Side-chain changes in a nanobody against a bacterial MaoC-like protein

The target was a bacterial MaoC-like domain-containing protein, possibly one domain of it: MRMEWSRTFTDTEILRFADFSGDRGIHHVKPDAQGRLMAHGLLTATLPTKLGGDLNFIARTMDFEFLRPVYAGEKLACVGLIDEVSAQRKRLRVKFSFTVTNAKNKQVLKGSSSGVIYGCK

The starting nanobody had this sequence: EVQLLESGGGLVQPGGSLRLSCAASGRTTDFLVMAWFRQAPGKERELVSEITFNGDTNYADSVKGRFTISRDNSKNTLYLQMNSLKPEDTAVYYCNAIGVENNKLVEYWGQGTLVTVSS

The two are predicted to dock like this:
Amino acid sequence: MRMEWSRTFTDTEILRFADFSGDRGIHHVKPDAQGRLMAHGLLTATLPTKLGGDLNFIARTMDFEFLRPVYAGEKLACVGLIDEVSAQRKRLRVKFSFTVTNAKNKQVLKGSSSGVIYGCK
Amino acid sequence: EVQLLESGGGLVQPGGSLRLSCAASGRTTDFLVMAWFRQAPGKERELVSEITFNGDTNYADSVKGRFTISRDNSKNTLYLQMNSLKPEDTAVYYCNAIGVENNKLVEYWGQGTLVTVSS
């Protein structure tokens, strides 16, 4: 099962996430020598978690590997795969894997999550 | 869009066998889960059996050892082999599927096929 989601983060969104999350590390709030703000790893992780939210998935585990920095203005593409489904009485147990790539087709994030979907039965 | 059509129901004597089929028509890539439900007159619909896209199966206690669920993913077809049928198996049997459309779960139901077990 394949799912997709794409978006681009703005400087404003990165700064708002820094305030919201409390993570105001210097690379997220002060532009580098090239004028760029770096997105938080967890901000990039909203791409796969948005795919999970679309399924009403409640994660029990999440495993993220942050492979490359992500900067404001970069288009990101997330591909999610439903790898396993076990049916239980009133829920589905699901294993989900994902990859986020940039416009140069380089991986910036990969990982997996296991969890449940309620209300399907 | 997606439509589920059951077939194979009918009248059978106790101890007999039937094979139900459910053909899925319309465009879809995969179903996460396909299932058979049944509803006898005056009773609530109940799960009979289910199979996930990776082949994991479950059965209601009342049918274990007598019924076998299977699917042919290349044809999007679900089967239920029903052996050693009993009068209490009399019901309308419904095909059910859960898929993903536009990143969202969608549930599909067939119209049902009647199985009558009577001497």

Residues are numbered sequentially along each chain, without an antibody scheme. On the target, the site brought together Met1 and Met3, helical Asp54 and Leu55, a strand running from Ile82 into a loop, and nearby Leu92, Ile117 and Cys120. The nanobody's CDR2 lay along that strand, while CDR1 reached Met1 and CDR3 met the helix.

None of these nanobodies was made or assayed, so all structures and binding effects are predictions. Each variant was built on and compared with the best design so far, called the template.

The first variant was Leu32Tyr + Glu50Leu + Asn103Lys + Lys104Val. Leu32 had packed against the target's Met1, Ile82 and Val85, and Glu50 had formed a salt bridge with its Lys121. Asn103 had hydrogen-bonded to the target's Glu4 backbone, while Lys104 only grazed the helix. Predicted affinity fell steeply, and no reliable pose emerged. Losing a charge pair and a hydrogen bond together may have been too costly.

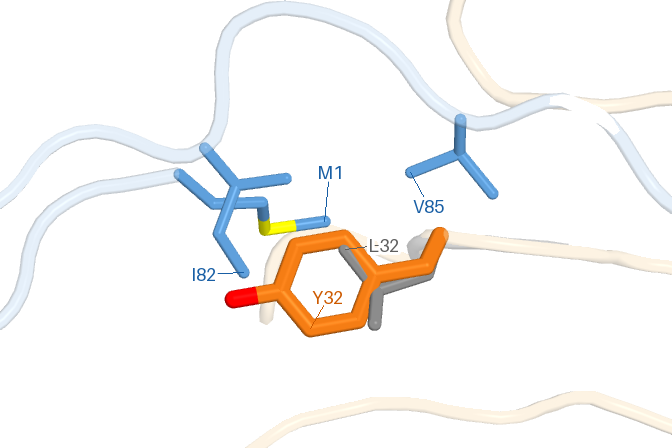
Leu32Tyr laid onto the template's pose near target Met1, Ile82 and Val85, with the old side chain gray, the new one orange and target residues blue. Each close-up shows one of several predicted models, with close polar atoms joined by dashes; the text goes by what most predictions agree on, which may be fewer bonds.

Next came Leu32Phe + Phe53Val + Asn58Ser + Asn103Asp. Besides Leu32 and Asn103, this changed two CDR2 residues: Phe53 had covered the target strand from Ile82 to Val85, and Asn58 had bonded to its Ala87 backbone. The modelled interface deteriorated badly, leaving the nanobody's position uncertain. One possible cause was an acid at 103, where asparagine had sat against the target's Asp54.

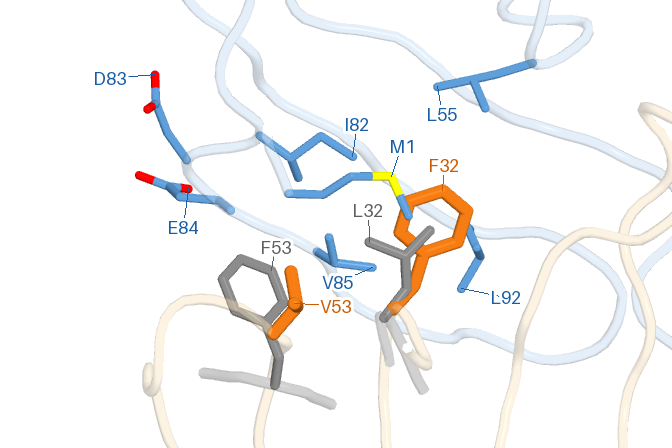
Leu32Phe and Phe53Val with target Met1, Leu55, Ile82 to Val85 and Leu92.

Phe31Arg + Leu32His altered only CDR1, where Phe31 had brushed the target's Met1 and Leu32 had rested on its nonpolar patch. Predicted binding was greatly reduced, with no trustworthy complex. Polar side chains were probably poor partners for methionine, isoleucine and valine.

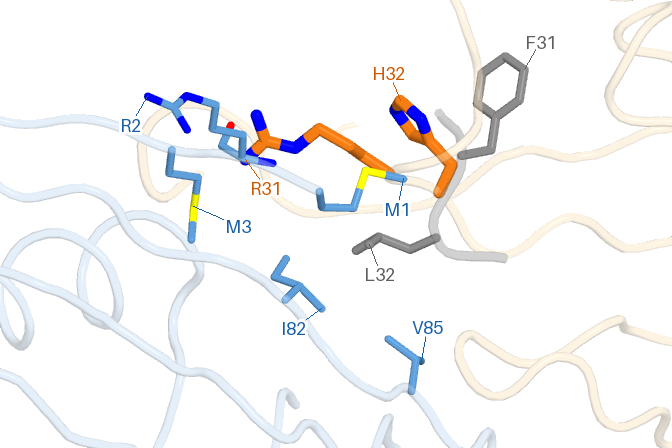
Leu32His and Phe31Arg laid onto the template's pose beside target Met1, Met3, Ile82 and Val85.

In Thr29Ser + Asp30Asn + Phe53Leu + Asp56Glu, the old Thr29 had made no steady contact and Asp30 had leaned on the target's Met1. Phe53 had covered the strand, which Asp56 scarcely reached. Predicted binding was essentially unchanged, and the template stayed. Asn30 and Leu53 made only glancing contacts, but the longer Glu56 hydrogen-bonded to the target's Ser86, and the nanobody's Thr52 now touched its Ala87. Gains and losses may have cancelled.

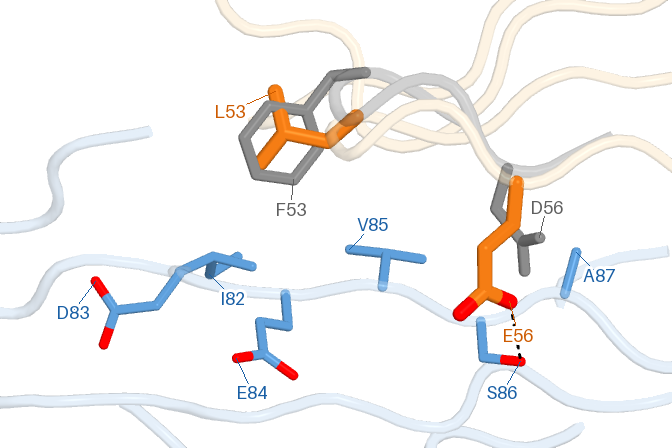
Phe53Leu and Asp56Glu along the target strand from Ile82 to Ala87.

Asp30Glu + Phe31Lys + Phe53His + Lys104Arg replaced both CDR1 residues just discussed beside the target's Met1, the ring on its strand and the lysine skimming its helix. Predicted affinity dropped sharply, and the model found no convincing pose. Trading two phenylalanines for polar residues may have removed useful hydrophobic surface.

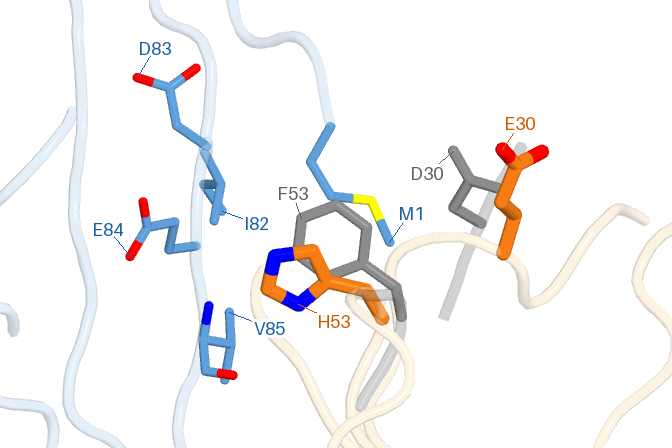
Phe53His and Asp30Glu laid onto the template's pose near target Met1 and Ile82 to Val85.

Asp30Leu + Thr52Ile + Phe53His + Asn103Lys revisited three positions and added Thr52, which had packed on the target's Val85 and Ser86 and hydrogen-bonded to the Val85 backbone. The modelled interface deteriorated severely, with no dependable placement. Isoleucine lacks threonine's hydroxyl, and lysine is much longer than asparagine, so two backbone bonds were plausibly lost.

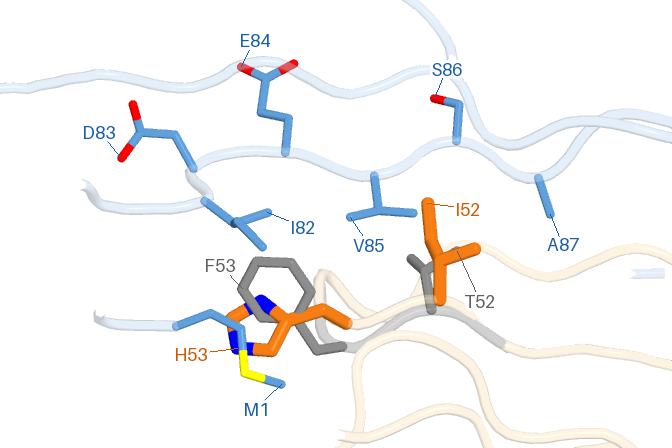
Phe53His and Thr52Ile laid onto the template's pose with target Met1 and Ile82 to Ala87.

Another variant carried Asp30Leu + Leu32Ser + Thr52Leu + Leu105Asp. The first three sites had faced the target's Met1 and strand, while Leu105 in CDR3 had lain against its Leu55 and Ile117. Predicted binding was much reduced, and the pose was unresolved. Serine and aspartate would both be weak substitutes for leucine against such greasy neighbours.

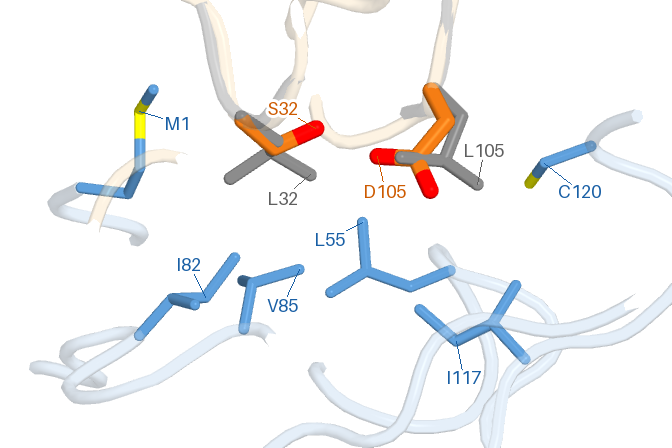
Leu32Ser and Leu105Asp laid onto the template's pose near target Met1, Leu55, Ile82, Val85 and Ile117.

Leu105Phe + Glu107Asp kept the chemical character of both residues, the leucine on target Leu55 and Ile117 and the glutamate just reaching target Cys120. Predicted affinity fell a long way, without a credible pose. The ring may have fitted badly, or the shorter acid may have mattered.

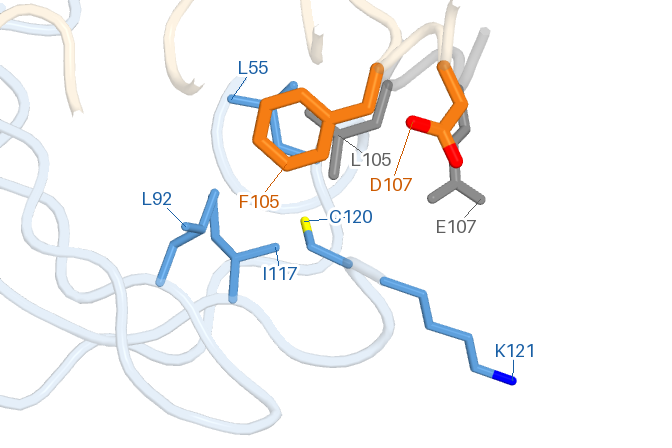
Leu105Phe and Glu107Asp with target Leu55, Leu92, Ile117, Cys120 and Lys121.

Leu32Met + Asn103Phe changed the leucine on the target's Met1 patch and the asparagine that had packed against its Met3 and Asp54. The modelled interface deteriorated greatly, and no pose could be trusted. Methionine is a mild replacement, but phenylalanine's side chain could not have supplied a hydrogen bond to the target's Glu4 backbone.

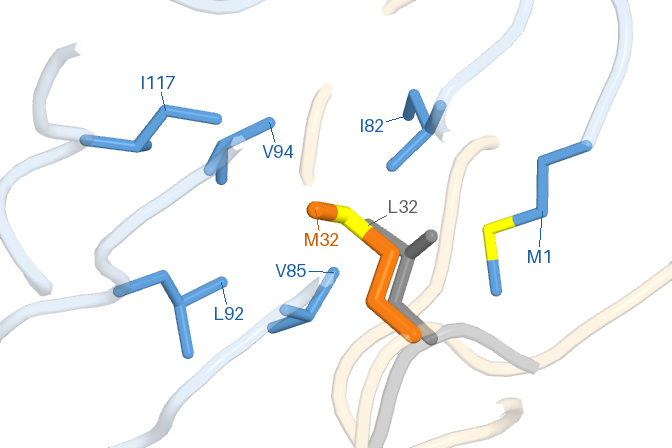
Leu32Met among target Met1, Ile82, Val85, Leu92, Val94 and Ile117.

Thr52Val + Phe53Leu + Asn58Asp + Ile98Val altered three CDR2 residues that had held the target strand, along with Ile98, which had touched target Cys120. Predicted binding was heavily reduced, with the docking left uncertain. Leu53 had been tolerated earlier, so suspicion fell on the others, including a valine at 52 with threonine's shape but no hydroxyl.

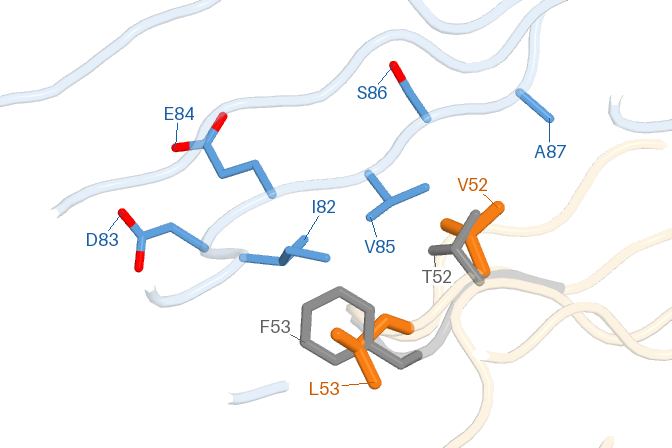
Thr52Val and Phe53Leu beside target Ile82 to Ala87.

Val33Tyr + Phe53Arg + Asn58Asp + Val100Ile followed. Val33 had touched the target's Leu92 and Val100 its Leu55, while Phe53 and Asn58 had engaged the strand. Predicted affinity rose, and this variant became the template. Tyr33 now reached the target's Ala87 and Lys90 as well as Leu92, and Ile100 spread across its Met1, Met3, Leu55 and Ile82. Arg53 lay against target Met1, and Asp58 gave up the backbone bond, only grazing target Arg89.

Elsewhere, the nanobody's Glu50 exchanged its salt bridge for hydrogen bonds to the backbone of target Arg89 and Lys90, and its framework Leu47 met Arg89. Fuller nonpolar packing and a new hold on this loop probably outweighed the losses, though no single substitution could be credited.

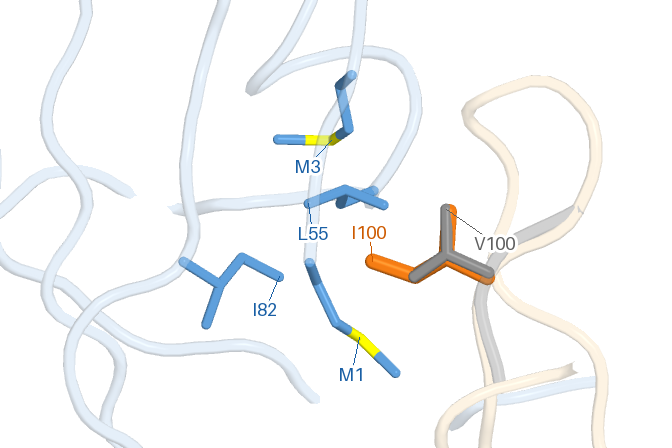
Val100Ile with target Met1, Met3, Leu55 and Ile82.

Asp58Asn + Ile100Val restored two original residues, replacing the aspartate near target Arg89 and the isoleucine on the nonpolar patch. Predicted affinity fell markedly. Asn58 regained its bond to the target's Ala87 backbone, but Val100 did not reach Ile82. The nanobody also lost Tyr33's contact with Lys90 and the hold of Leu47 and Glu50 on Arg89. Tyr33 and Arg53 were evidently not enough without at least one of the reverted substitutions.

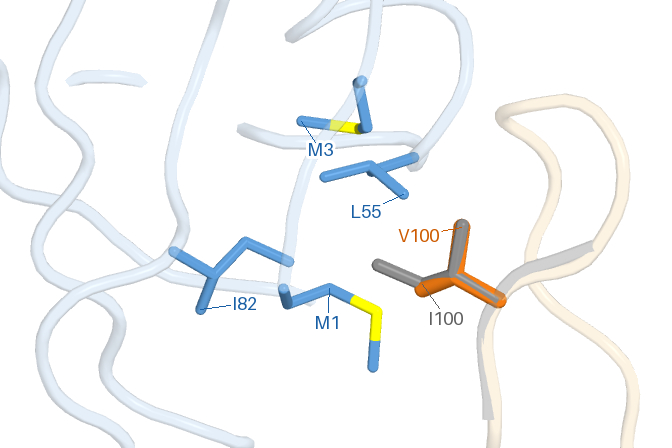
Ile100Val with target Met1, Met3, Leu55 and Ile82.

In Phe31Leu + Gly99Arg + Ile100Phe + Leu105Ile, Phe31 had skimmed the target's Met1 and Gly99 had had no steady partner, while Ile100 and Leu105 had both pressed on its Leu55. The modelled interface deteriorated drastically and gave no reliable pose. Extra bulk at 99 and 100 may have distorted CDR3.

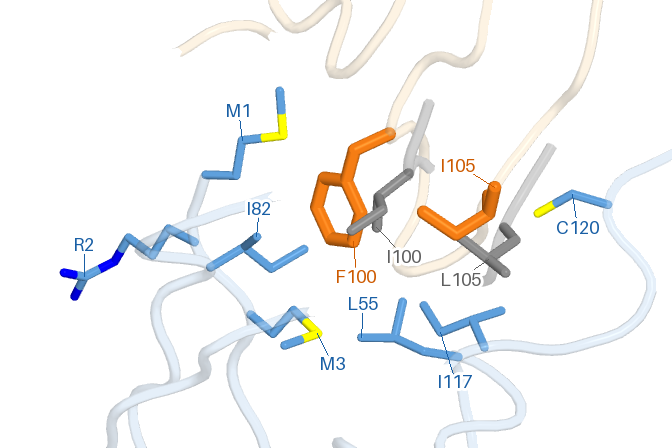
Ile100Phe and Leu105Ile near target Met1, Met3, Leu55, Ile82, Ile117 and Cys120.

Leu32Val + Tyr33Phe + Arg53Ile + Ile100Leu changed three residues that had touched the target's Met1, plus the tyrosine against its Ala87, Lys90 and Leu92. Predicted binding was strongly reduced, with no settled complex. Three of these swaps were conservative, hinting that exact shape or the tyrosine hydroxyl mattered.

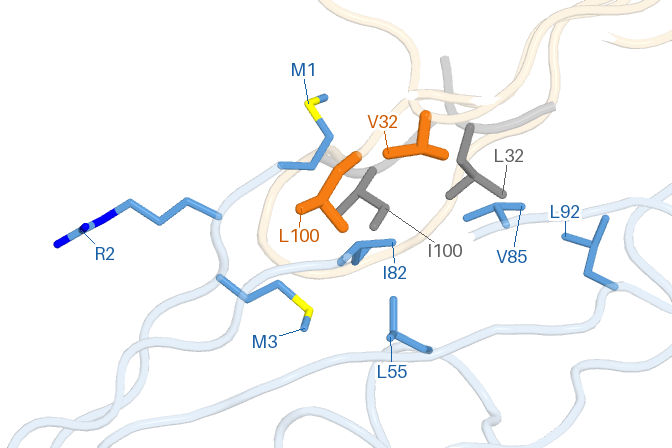
Ile100Leu and Leu32Val near target Met1, Met3, Leu55, Ile82, Val85 and Leu92.

Then came Asp30Leu + Thr52Ser + Asn96Tyr + Ile98Val. Asp30 had rested on the target's Met1 and Thr52 on its strand. In this template, Asn96 had hydrogen-bonded to the target's Lys90 and Ile98 had packed against it. Predicted affinity plunged, and the pose was indeterminate. Serine kept a hydroxyl, so the cause may have been threonine's missing methyl or disturbance around Lys90.

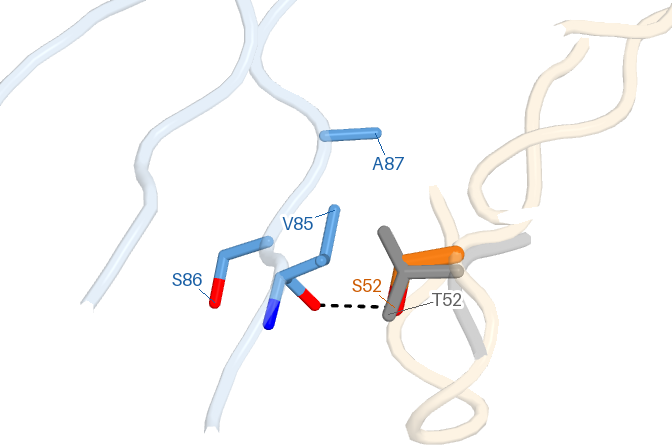
Thr52Ser beside target Val85, Ser86 and Ala87.

Asp30Leu + Arg53Ile replaced two charged residues that had both lain against the target's Met1. The modelled interface improved, making this the new template. Ile53 packed on the target's Val85, while Leu30 hardly touched Met1. The nanobody's Leu32 lost contact with Val85, and its Ile100 with Ile82, so the contacts alone did not explain the gain. Removing charge beside a nonpolar surface may have helped. Both substitutions had appeared in much poorer variants, which suggests their companions had done that damage.

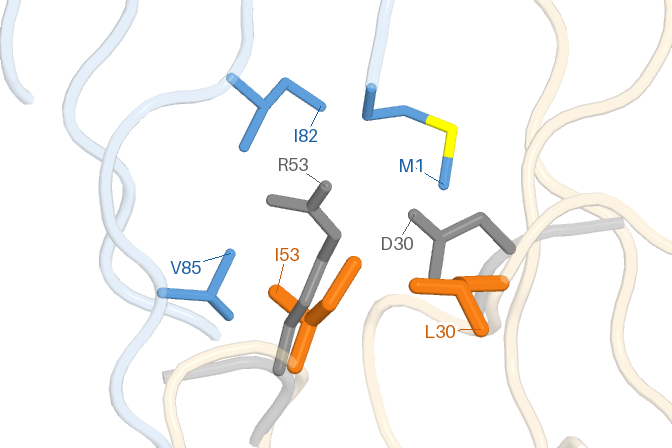
Arg53Ile and Asp30Leu with target Met1, Ile82 and Val85.

Ile98Val + Ile100Val trimmed one carbon from each of two CDR3 residues, the first on the target's Lys90 and the second on its Met1 and Leu55. Predicted binding was substantially reduced. Val100 kept those partners and the nanobody's Leu32 regained Val85, but Val98 left Lys90 and only brushed Cys120. Tyr33, Leu47 and Glu50 lost the same loop contacts as in the earlier variant containing Ile100Val. This suggested that Ile100 helped seat the whole nanobody, although it was never changed alone.

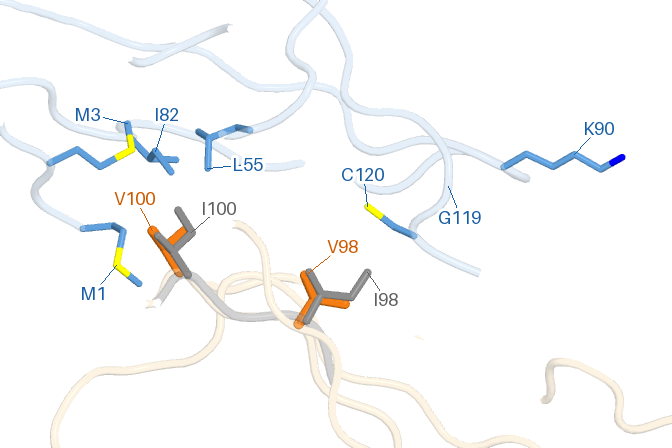
Ile100Val and Ile98Val near target Met1, Met3, Leu55, Ile82, Lys90 and Cys120.

The best design overall therefore carried Asp30Leu + Val33Tyr + Phe53Ile + Asn58Asp + Val100Ile. Its predicted binding was greatly improved over the start, with moderate confidence in the modelled interface. Its sequence was: EVQLLESGGGLVQPGGSLRLSCAASGRTTLFLYMAWFRQAPGKERELVSEITINGDTDYADSVKGRFTISRDNSKNTLYLQMNSLKPEDTAVYYCNAIGIENNKLVEYWGQGTLVTVSS

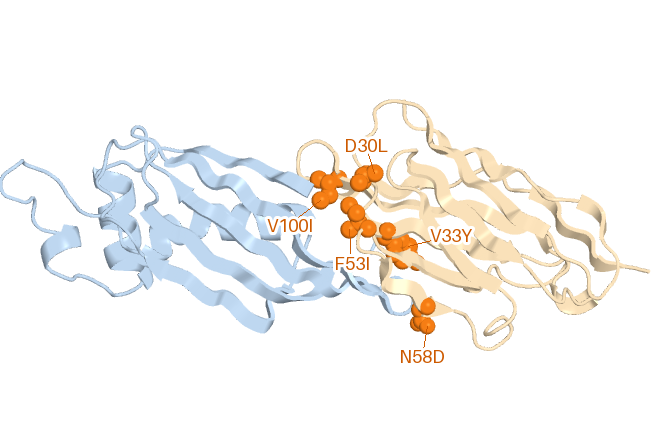
The final complex, with the target pale blue, the nanobody pale orange and side chains that differ from the start as orange spheres.

For this target, the predictions favored aliphatic side chains on the nonpolar surface: the nanobody's Leu32 against Met1 and Ile82, Ile53 against Val85, Ile100 against Met1 and Leu55, and Leu105 against Leu55 and Ile117. They favored short polar residues at exposed backbone, with the nanobody's Thr52 and Asn54 bonding to Val85, Asp56 to Ala87 and Asn103 to Glu4. They also favored enclosing the target's Arg89 and Lys90 loop, using the nanobody's Tyr33, Leu47 and Ile98 for packing, Glu50 and Asn96 for hydrogen bonds, and Glu107 for a salt bridge to Lys90.

Nanobody positions 30 and 53 accepted varied chemistry. The predictions argued against shrinking Ile98 or Ile100 and against replacing Leu32, Thr52, Asn103 or Leu105, even with similar residues. Every variant that did so fared much worse in the models, though each carried other substitutions that could share the blame.